# Fitting a nanobody to the helices of a MazG domain

A phenylalanine stood at the middle of this site, offering its aromatic ring among leucine and methionine side chains, with charged residues around the rim. It belonged to our target, the NTP pyrophosphohydrolase MazG putative catalytic core domain-containing protein from Eubacteriales.

Here is the target sequence: MELVQVYDQYKNINKTLEAFLEKYIETEETMSAQSLQEIFQDTQGGIEKLLNDAAEVQVDCEHENDLKDLKYLMTDTLFLLMDLSNFCAHNEMGRCKMRAINYLGKRKRVEVFGQ

And here is the starting nanobody: ELQLVESGGGLVQAGGSLTVSCAASGRSLTSYAPGWSRQAPGKERELVAVIYLDDSTAYADTVKGRFTISRDNAKNTLYLQMNSLKPEDTAMYYCAAYAATDDGEFYWGQGTQVTVSG

Modelled complex:
Amino acid sequence: MELVQVYDQYKNINKTLEAFLEKYIETEETMSAQSLQEIFQDTQGGIEKLLNDAAEVQVDCEHENDLKDLKYLMTDTLFLLMDLSNFCAHNEMGRCKMRAINYLGKRKRVEVFGQ
Amino acid sequence: ELQLVESGGGLVQAGGSLTVSCAASGRSLTSYAPGWSRQAPGKERELVAVIYLDDSTAYADTVKGRFTISRDNAKNTLYLQMNSLKPEDTAMYYCAAYAATDDGEFYWGQGTQVTVSG
């Protein structure tokens, strides 16, 4: 799999996740902790696959930093999802919301590829 | 069953260096992608560094060029060498380890405090 393909797949997953988190934060909806946990765990599985794919990506030396930056972003998203799943599992829903808020704020300032 | 214990934190002056260690027990770190995260007062955890199974590394932009992650598989120990320390590096530093399985096993240590003074 090429670097651009891994990045594009990650970007799609993260964009979907961010849209979900924006709705979750703005909604006082009572979606169950179990339902949230299942969504976060499913998304986690997608990121895990991409990290495994990235381990097999070969790049020229001029793109080695781009690959490292992509793997950092994917790992950062993975750690987010694990924190959110853990907060849901322990019914710490306030911490879950705050973690999501901070992630969204951080990601508005981060650009890795292209523009 | 993986247990992670951090050590080596302390007080250090700005511009100084410090190495923190994470001793793993119960299982081998070679089955995980270990890393360091930190949490400053009033902030969320920040991923600092990761060393992947193929020994490639990744760092937060805020520590690139100053911090180095390494591991010693024979000692089952992860290290973070921190150079050119700044007051904003003050945080509780946590060792983390992630197993890439369907169950998504994820472990944290209890943390070691690093305080950088001017």

Numbering runs sequentially along each chain and follows no antibody scheme. Every structure, and the direction of every change in binding, came from computation and was never checked by experiment.

That phenylalanine was target F79, and the binder surrounded it with L47, A96, F106 and W108. On one side, the binder's CDR3 loop reached target E48, L78 and M82. On the other, CDR2 lay against target K71, Y72 and T75. A script chose the mutations, and each mutant was built on the best design so far and compared with it.

## A58N

Let's begin in CDR2, where A58N left predicted affinity about the same. The alanine had rested against target Y72. Asparagine kept that contact and added a hydrogen bond to the backbone of target K68. Nearby, binder D54 gained a salt bridge to target K71, while binder Y52 and S56 lost their hydrogen bonds to target T75 and K71, respectively. Gains and losses may have cancelled, and alanine stayed.

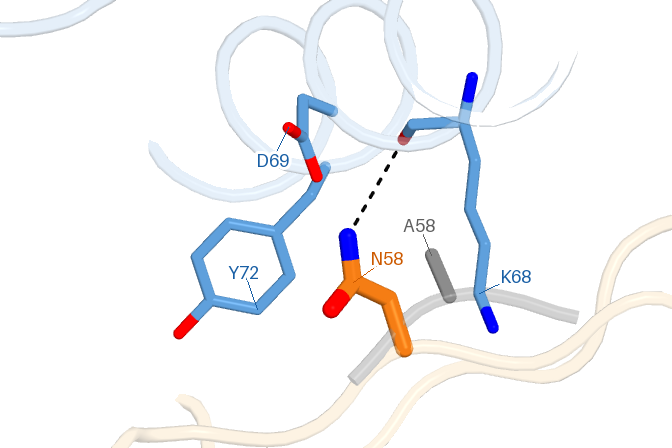
A58N beside target K68, D69 and Y72, with the old side chain in gray, the new one in orange and target residues in blue. Here and below, any dashes link polar atoms that lie close in one sampled model; the discussion ignores those that don't recur across predictions.

## F106H

F106H, in CDR3, was disfavored by the calculation. Phenylalanine had covered target F79 and M82, and with histidine the binder could not be placed reliably. A smaller, more polar ring probably suited that greasy surface less well, so phenylalanine remained.

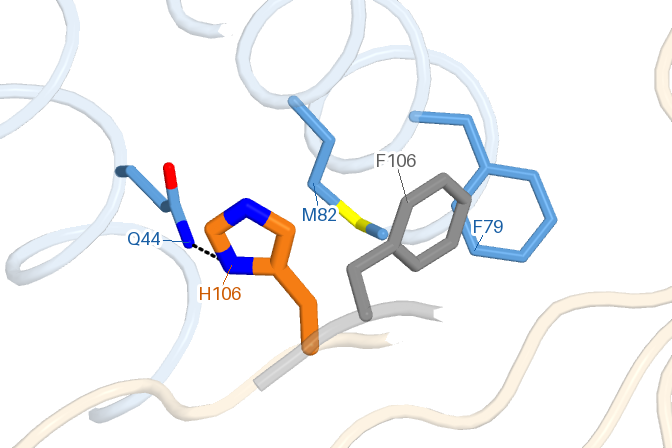
F106H with target Q44, F79 and M82.

## Y98F/T101D

The CDR3 pair Y98F/T101D ranked worse and was dropped. Binder Y98 had hydrogen-bonded to target E48 and leaned on L78 and M82, whereas binder T101 had no steady partner. The mutant gave no trustworthy pose, so contacts could not separate the lost hydroxyl from the added negative charge.

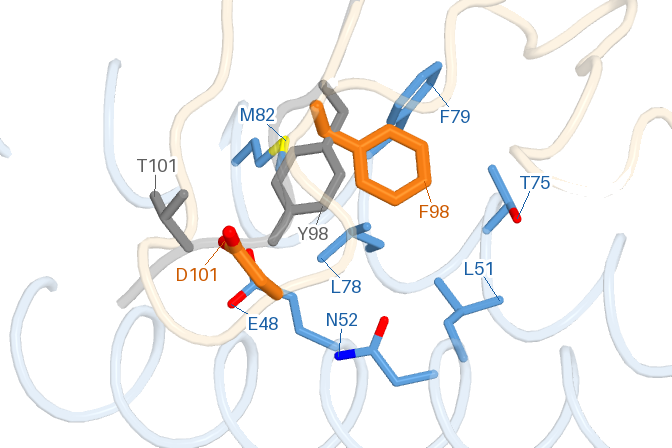
Y98F/T101D with target residues including E48, N52, L78 and M82.

## T57I/A58G

With T57I/A58G in CDR2, predicted affinity fell. Binder T57 had only grazed target K68, and binder A58 had touched target Y72. Glycine removes a methyl group and loosens the backbone, which may have unsettled this stretch. But the mutant's placement was uncertain, and isoleucine could have contributed. Neither mutation was kept.

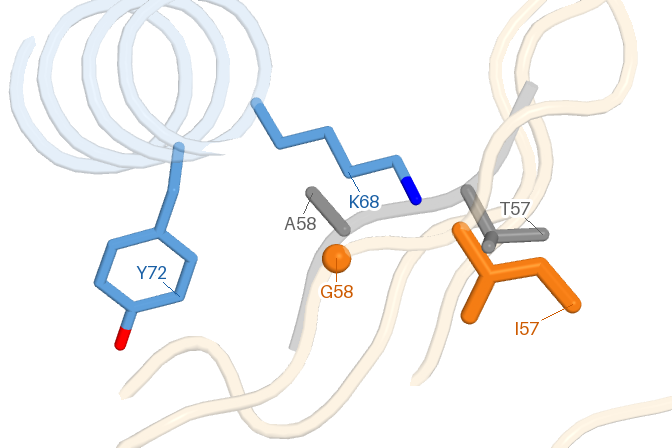
T57I/A58G near target K68 and Y72.

## Y52F/G104L

Y52F/G104L was predicted to weaken binding and was set aside. In CDR2, Y52 had lain along target K71, hydrogen-bonding to its backbone and to target T75. In CDR3, G104 had scarcely reached target Q44, E48 and M82. Phenylalanine lacks tyrosine's hydrogen-bonding hydroxyl, a plausible cost, although no dependable structure emerged to check that idea.

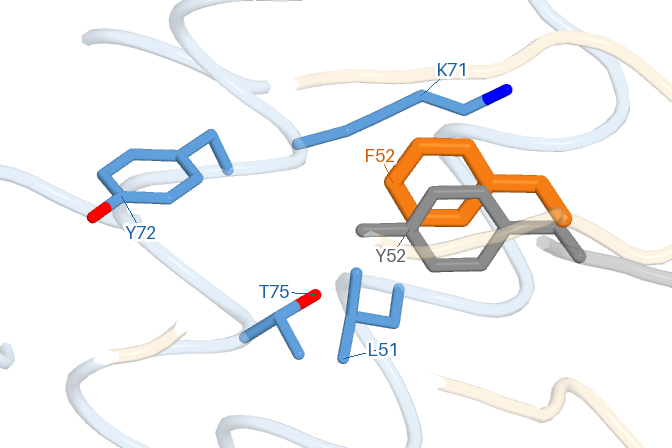
Y52F among target L51, K71, Y72 and T75.

## Y98F/D103G

The calculation favored Y98F/D103G, which became the best design so far. Binder residue 98 gave up target E48 and M82, kept L78, and settled against L51, T75 and F79, largely nonpolar company for a plain aromatic ring. Binder D103 had made no lasting contact, and its replacement just brushed target E48.

Notice that Y98F had now appeared with opposite outcomes, so its partner mattered. One partner added an acid to CDR3 and the other removed one. Perhaps negative charge on this loop was unwelcome near target E48.

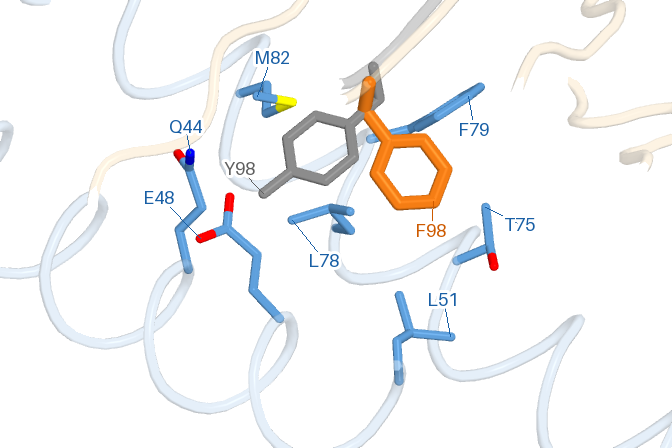
Y98F with target residues including E48, L51, T75, L78 and F79.

## A100L

Predicted affinity rose with A100L, and this CDR3 mutation was carried forward. Alanine had offered a backbone hydrogen bond to target N52. Leucine preserved it and spread over target E48, L51 and N52, although binder F98 lost touch with L51. Here a single mutation earned the credit, probably by burying surface that a methyl group could not reach.

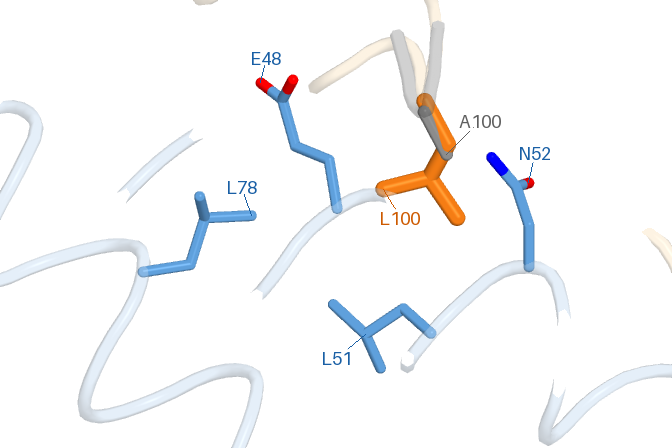
A100L beside target E48, L51, N52 and L78.

## S56D/G104L

With S56D/G104L, the modelled interaction got much stronger, making this the best design so far. In CDR2, serine's hydrogen bond to target K71 gave way to salt bridges from aspartate to target K68 and K71. In CDR3, leucine rested on target Q44, L78 and M82, where glycine had hardly made contact.

Elsewhere, binder framework residue E44 gained packing against target F87 and R95 and a salt bridge to R95, while binder L100 lost its backbone hydrogen bond. Both mutations made chemical sense, one matching charge and the other covering nonpolar surface, but their shares could not be separated.

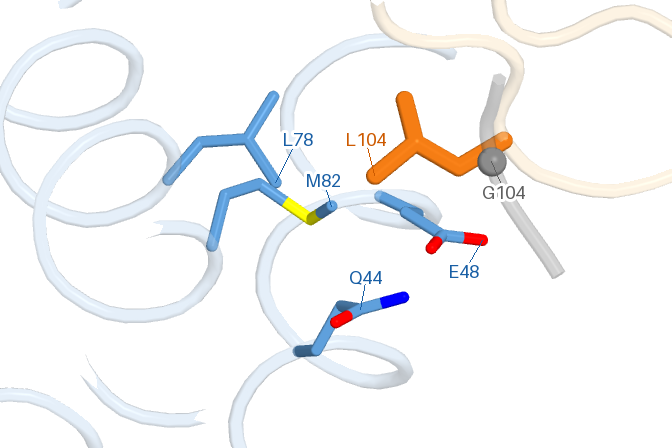
G104L with target Q44, E48, L78 and M82.

## Y52H/L104Y

Y52H/L104Y ranked far worse and was discarded. It replaced both the tyrosine that bonded to target K71 and T75 and the leucine on target Q44, L78 and M82. No convincing pose resulted. Histidine may have been too short, or tyrosine too bulky, or both.

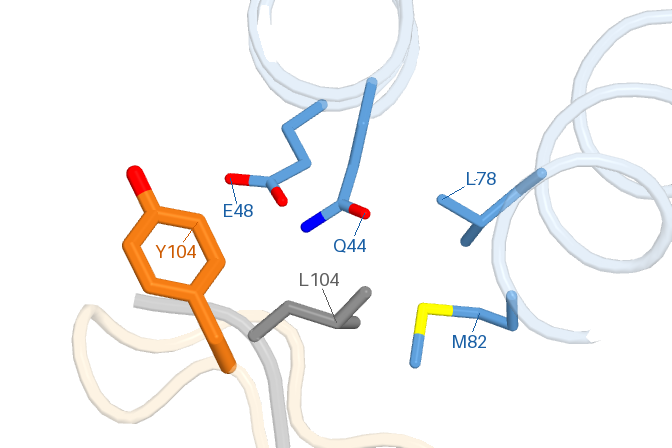
L104Y near target Q44, E48, L78 and M82, with the mutant laid onto the earlier design's pose.

## A58I

A58I lowered predicted affinity, so alanine stayed again. Isoleucine kept the contact with target Y72 and even added target K68, but binder E44 lost its hold on target F87 and R95. The local contacts did not explain the result. Possibly the branched side chain nudged the whole binder.

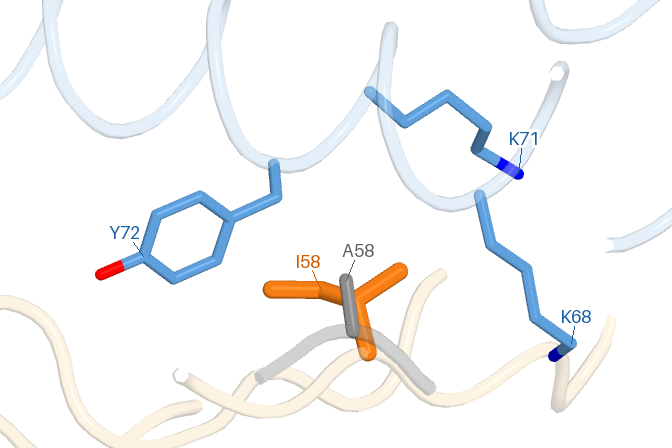
A58I beside target K68, K71 and Y72.

## D56S/F106Y

The calculation strongly disfavored D56S/F106Y, and it was not kept. Returning to serine traded the salt bridges with target K68 and K71 for a hydrogen bond to K71. Binder Y106 still covered target F79 and M82, while binder E44 left target F87 and R95 and lay against N102. The lost charge pairing was a likely cost, though a hydroxyl on the nonpolar patch could also have hurt.

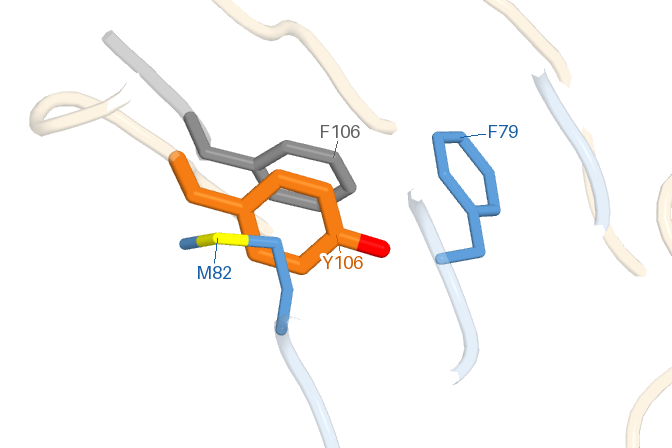
F106Y with target F79 and M82.

## F98I

Predicted affinity fell sharply with F98I. The ring had spanned target T75, L78 and F79, whereas isoleucine met F79 and M82. Binder E44 again came away from target F87 and R95. Both side chains are hydrophobic, so this single mutation suggested that the ring's shape and reach mattered. Phenylalanine was retained.

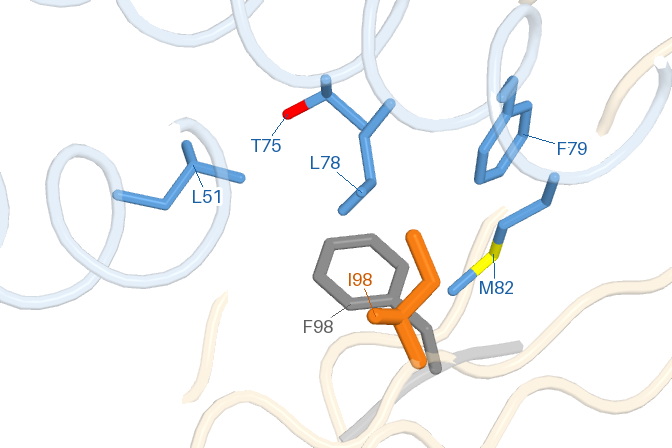
F98I among target L51, T75, L78, F79 and M82.

## F98W/L104Y

F98W/L104Y was predicted to weaken binding greatly and went no further. Tryptophan kept target T75, L78 and F79 and added M82. Tyrosine, however, touched only target E48, abandoning leucine's place on Q44, L78 and M82. Binder E44 also lost target F87 and R95. The two larger side chains may have competed for the same space.

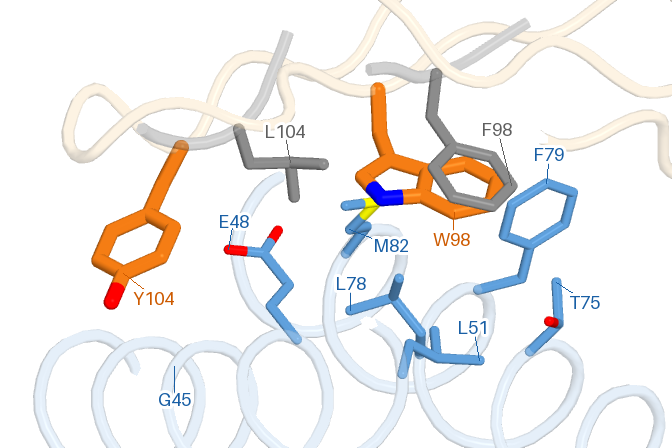
F98W/L104Y with target residues including E48, T75, L78, F79 and M82.

## A96V/L100K

The modelled interaction got weaker with A96V/L100K, and both CDR3 mutations were dropped. Valine touched target F79 as alanine had, but binder W108 lost its contact with that ring, perhaps through crowding. Lysine kept target E48 and gave up L51 and N52. You might have expected a salt bridge to that glutamate, but none appeared.

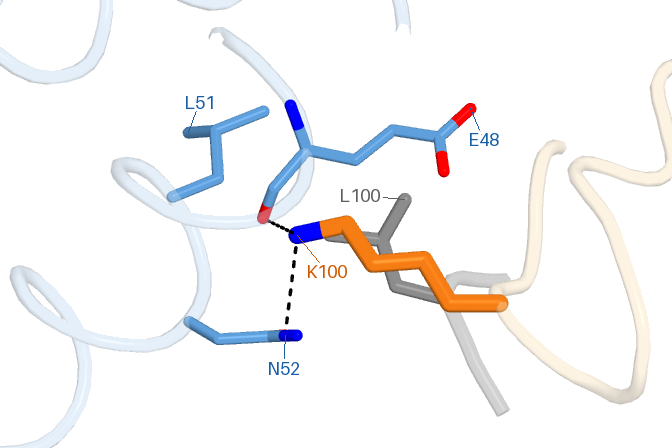
L100K beside target E48, L51 and N52.

## L100F/F106A

L100F/F106A ranked far below the best design so far, which stayed in place. Binder F100 reached target E48 but missed L51 and N52, and binder A106 held target M82 but lost F79. Binder W108 picked up target M82, while binder E44 let go of target F87 and R95. Each mutation thinned the packing, so either could have driven the decline.

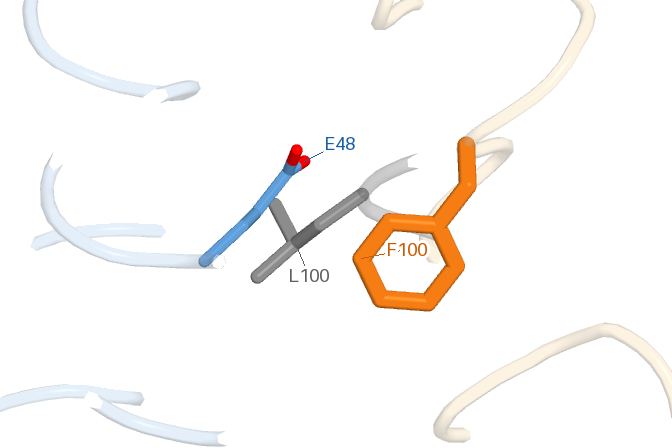
L100F near target E48, with the old binder laid onto the new pose.

## Y52D/L104H

With Y52D/L104H, predicted affinity dropped steeply, and the mutant was rejected. Aspartate removed the ring that had lain along target K71, and histidine brought polarity to the position facing target L78 and M82. Either could have been costly, but the complex was too uncertain for new contacts to be read.

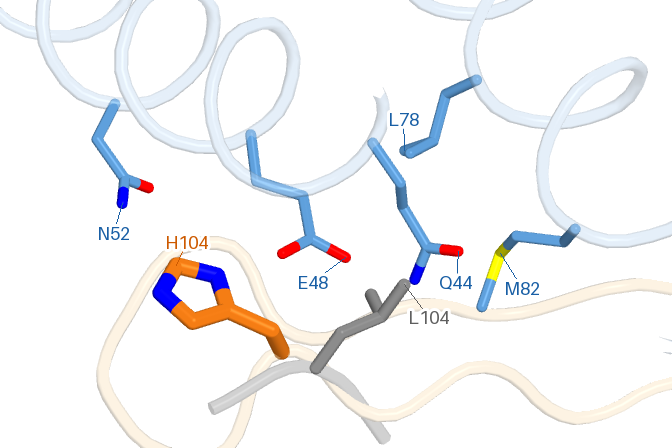
L104H with target Q44, E48, N52, L78 and M82.

## L29I

L29I, in CDR1, was disfavored by the calculation and left behind. Neither leucine nor isoleucine made steady contact with the target, so the interface offered no explanation. An effect on the loop's own shape was possible.

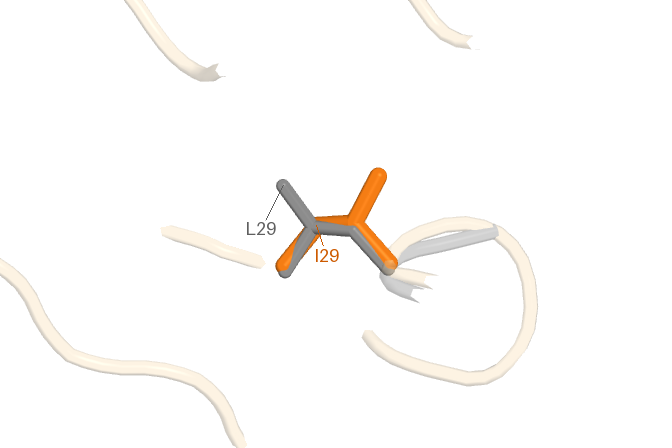
L29I, with no target residue close enough to be drawn.

## L29I/Y52W

L29I/Y52W ranked worse and was not adopted. Binder residue 29 still had no steady partner. Tryptophan lay on target L51, K71 and T75 but made none of tyrosine's hydrogen bonds. Target K68 also lost its salt bridge with binder D56 and its hydrogen bond with the backbone of binder T57. The larger ring may have displaced CDR2, but L29I alone had already ranked worse, so tryptophan's share was unclear.

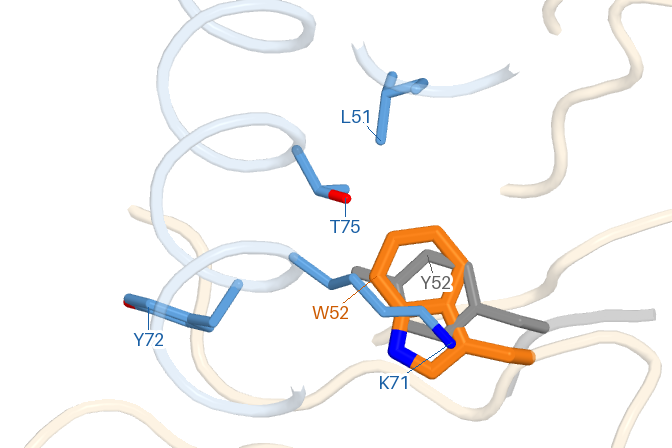
Y52W among target L51, K71, Y72 and T75.

## F98V/L104N

F98V/L104N made the modelled interaction much weaker and was discarded. Valine met target L78 and M82 but missed T75 and F79, and asparagine only skimmed target Q44 and E48. Binder L100 regained its backbone hydrogen bond to target N52, while binder E44 lost packing on target F87 and R95 and a backbone hydrogen bond to N102. The loop probably no longer covered enough of the nonpolar patch.

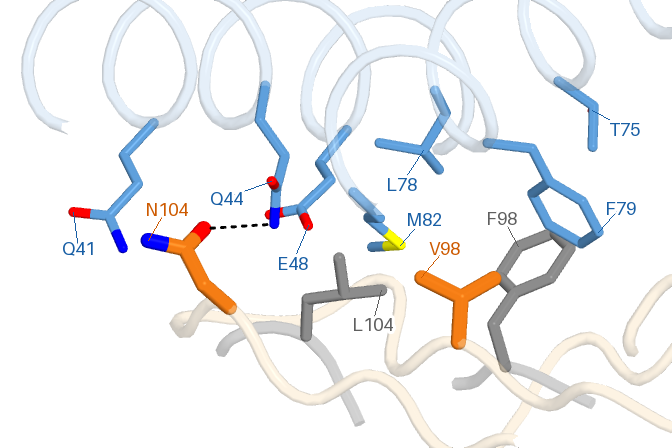
F98V/L104N with target residues including Q44, E48, T75, L78, F79 and M82.

## S56D/Y98F/A100L/D103G/G104L

The best design overall combined Y98F/D103G, A100L and S56D/G104L. It ranked far better than the start, and its interface was predicted with confidence.

Here is its sequence: ELQLVESGGGLVQAGGSLTVSCAASGRSLTSYAPGWSRQAPGKERELVAVIYLDDDTAYADTVKGRFTISRDNAKNTLYLQMNSLKPEDTAMYYCAAFALTDGLEFYWGQGTQVTVSG

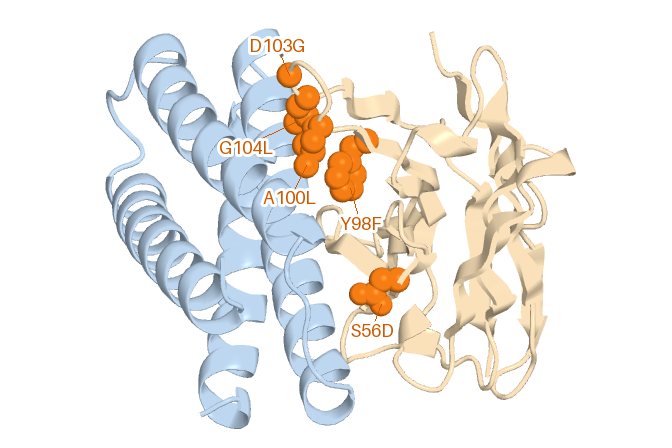
The whole final complex, with the target in pale blue, the binder in pale orange and the side chains that differ from the start as orange spheres.

So what did this target want from a binder? At the center, the predictions favored a closely fitted hydrophobic cover for target L78, F79 and M82. The binder supplied it with phenylalanines at 98 and 106 and leucine at 104, supported by L47, A96 and W108. Leucine at binder position 100 extended that cover to target L51.

Around the rim, the predictions favored matched polar groups. Binder D54 and D56 faced the target's K68 and K71 patch, and binder Y52 hydrogen-bonded to target K71 and T75. A small alanine at binder position 58 sufficed against target Y72. In the framework, binder E44 paired with target R95, a contact missing from several lower-ranked mutants, although E44 itself was never mutated.

The clearest things to avoid came from single mutations in the binder: isoleucine at 29, 58 or 98, and histidine at 106. Paired mutations argued more tentatively against replacing binder Y52, adding acid to CDR3, or putting aromatic or polar side chains at 100 and 104. In these predictions, a side chain had to match the shape of its spot as well as its chemistry.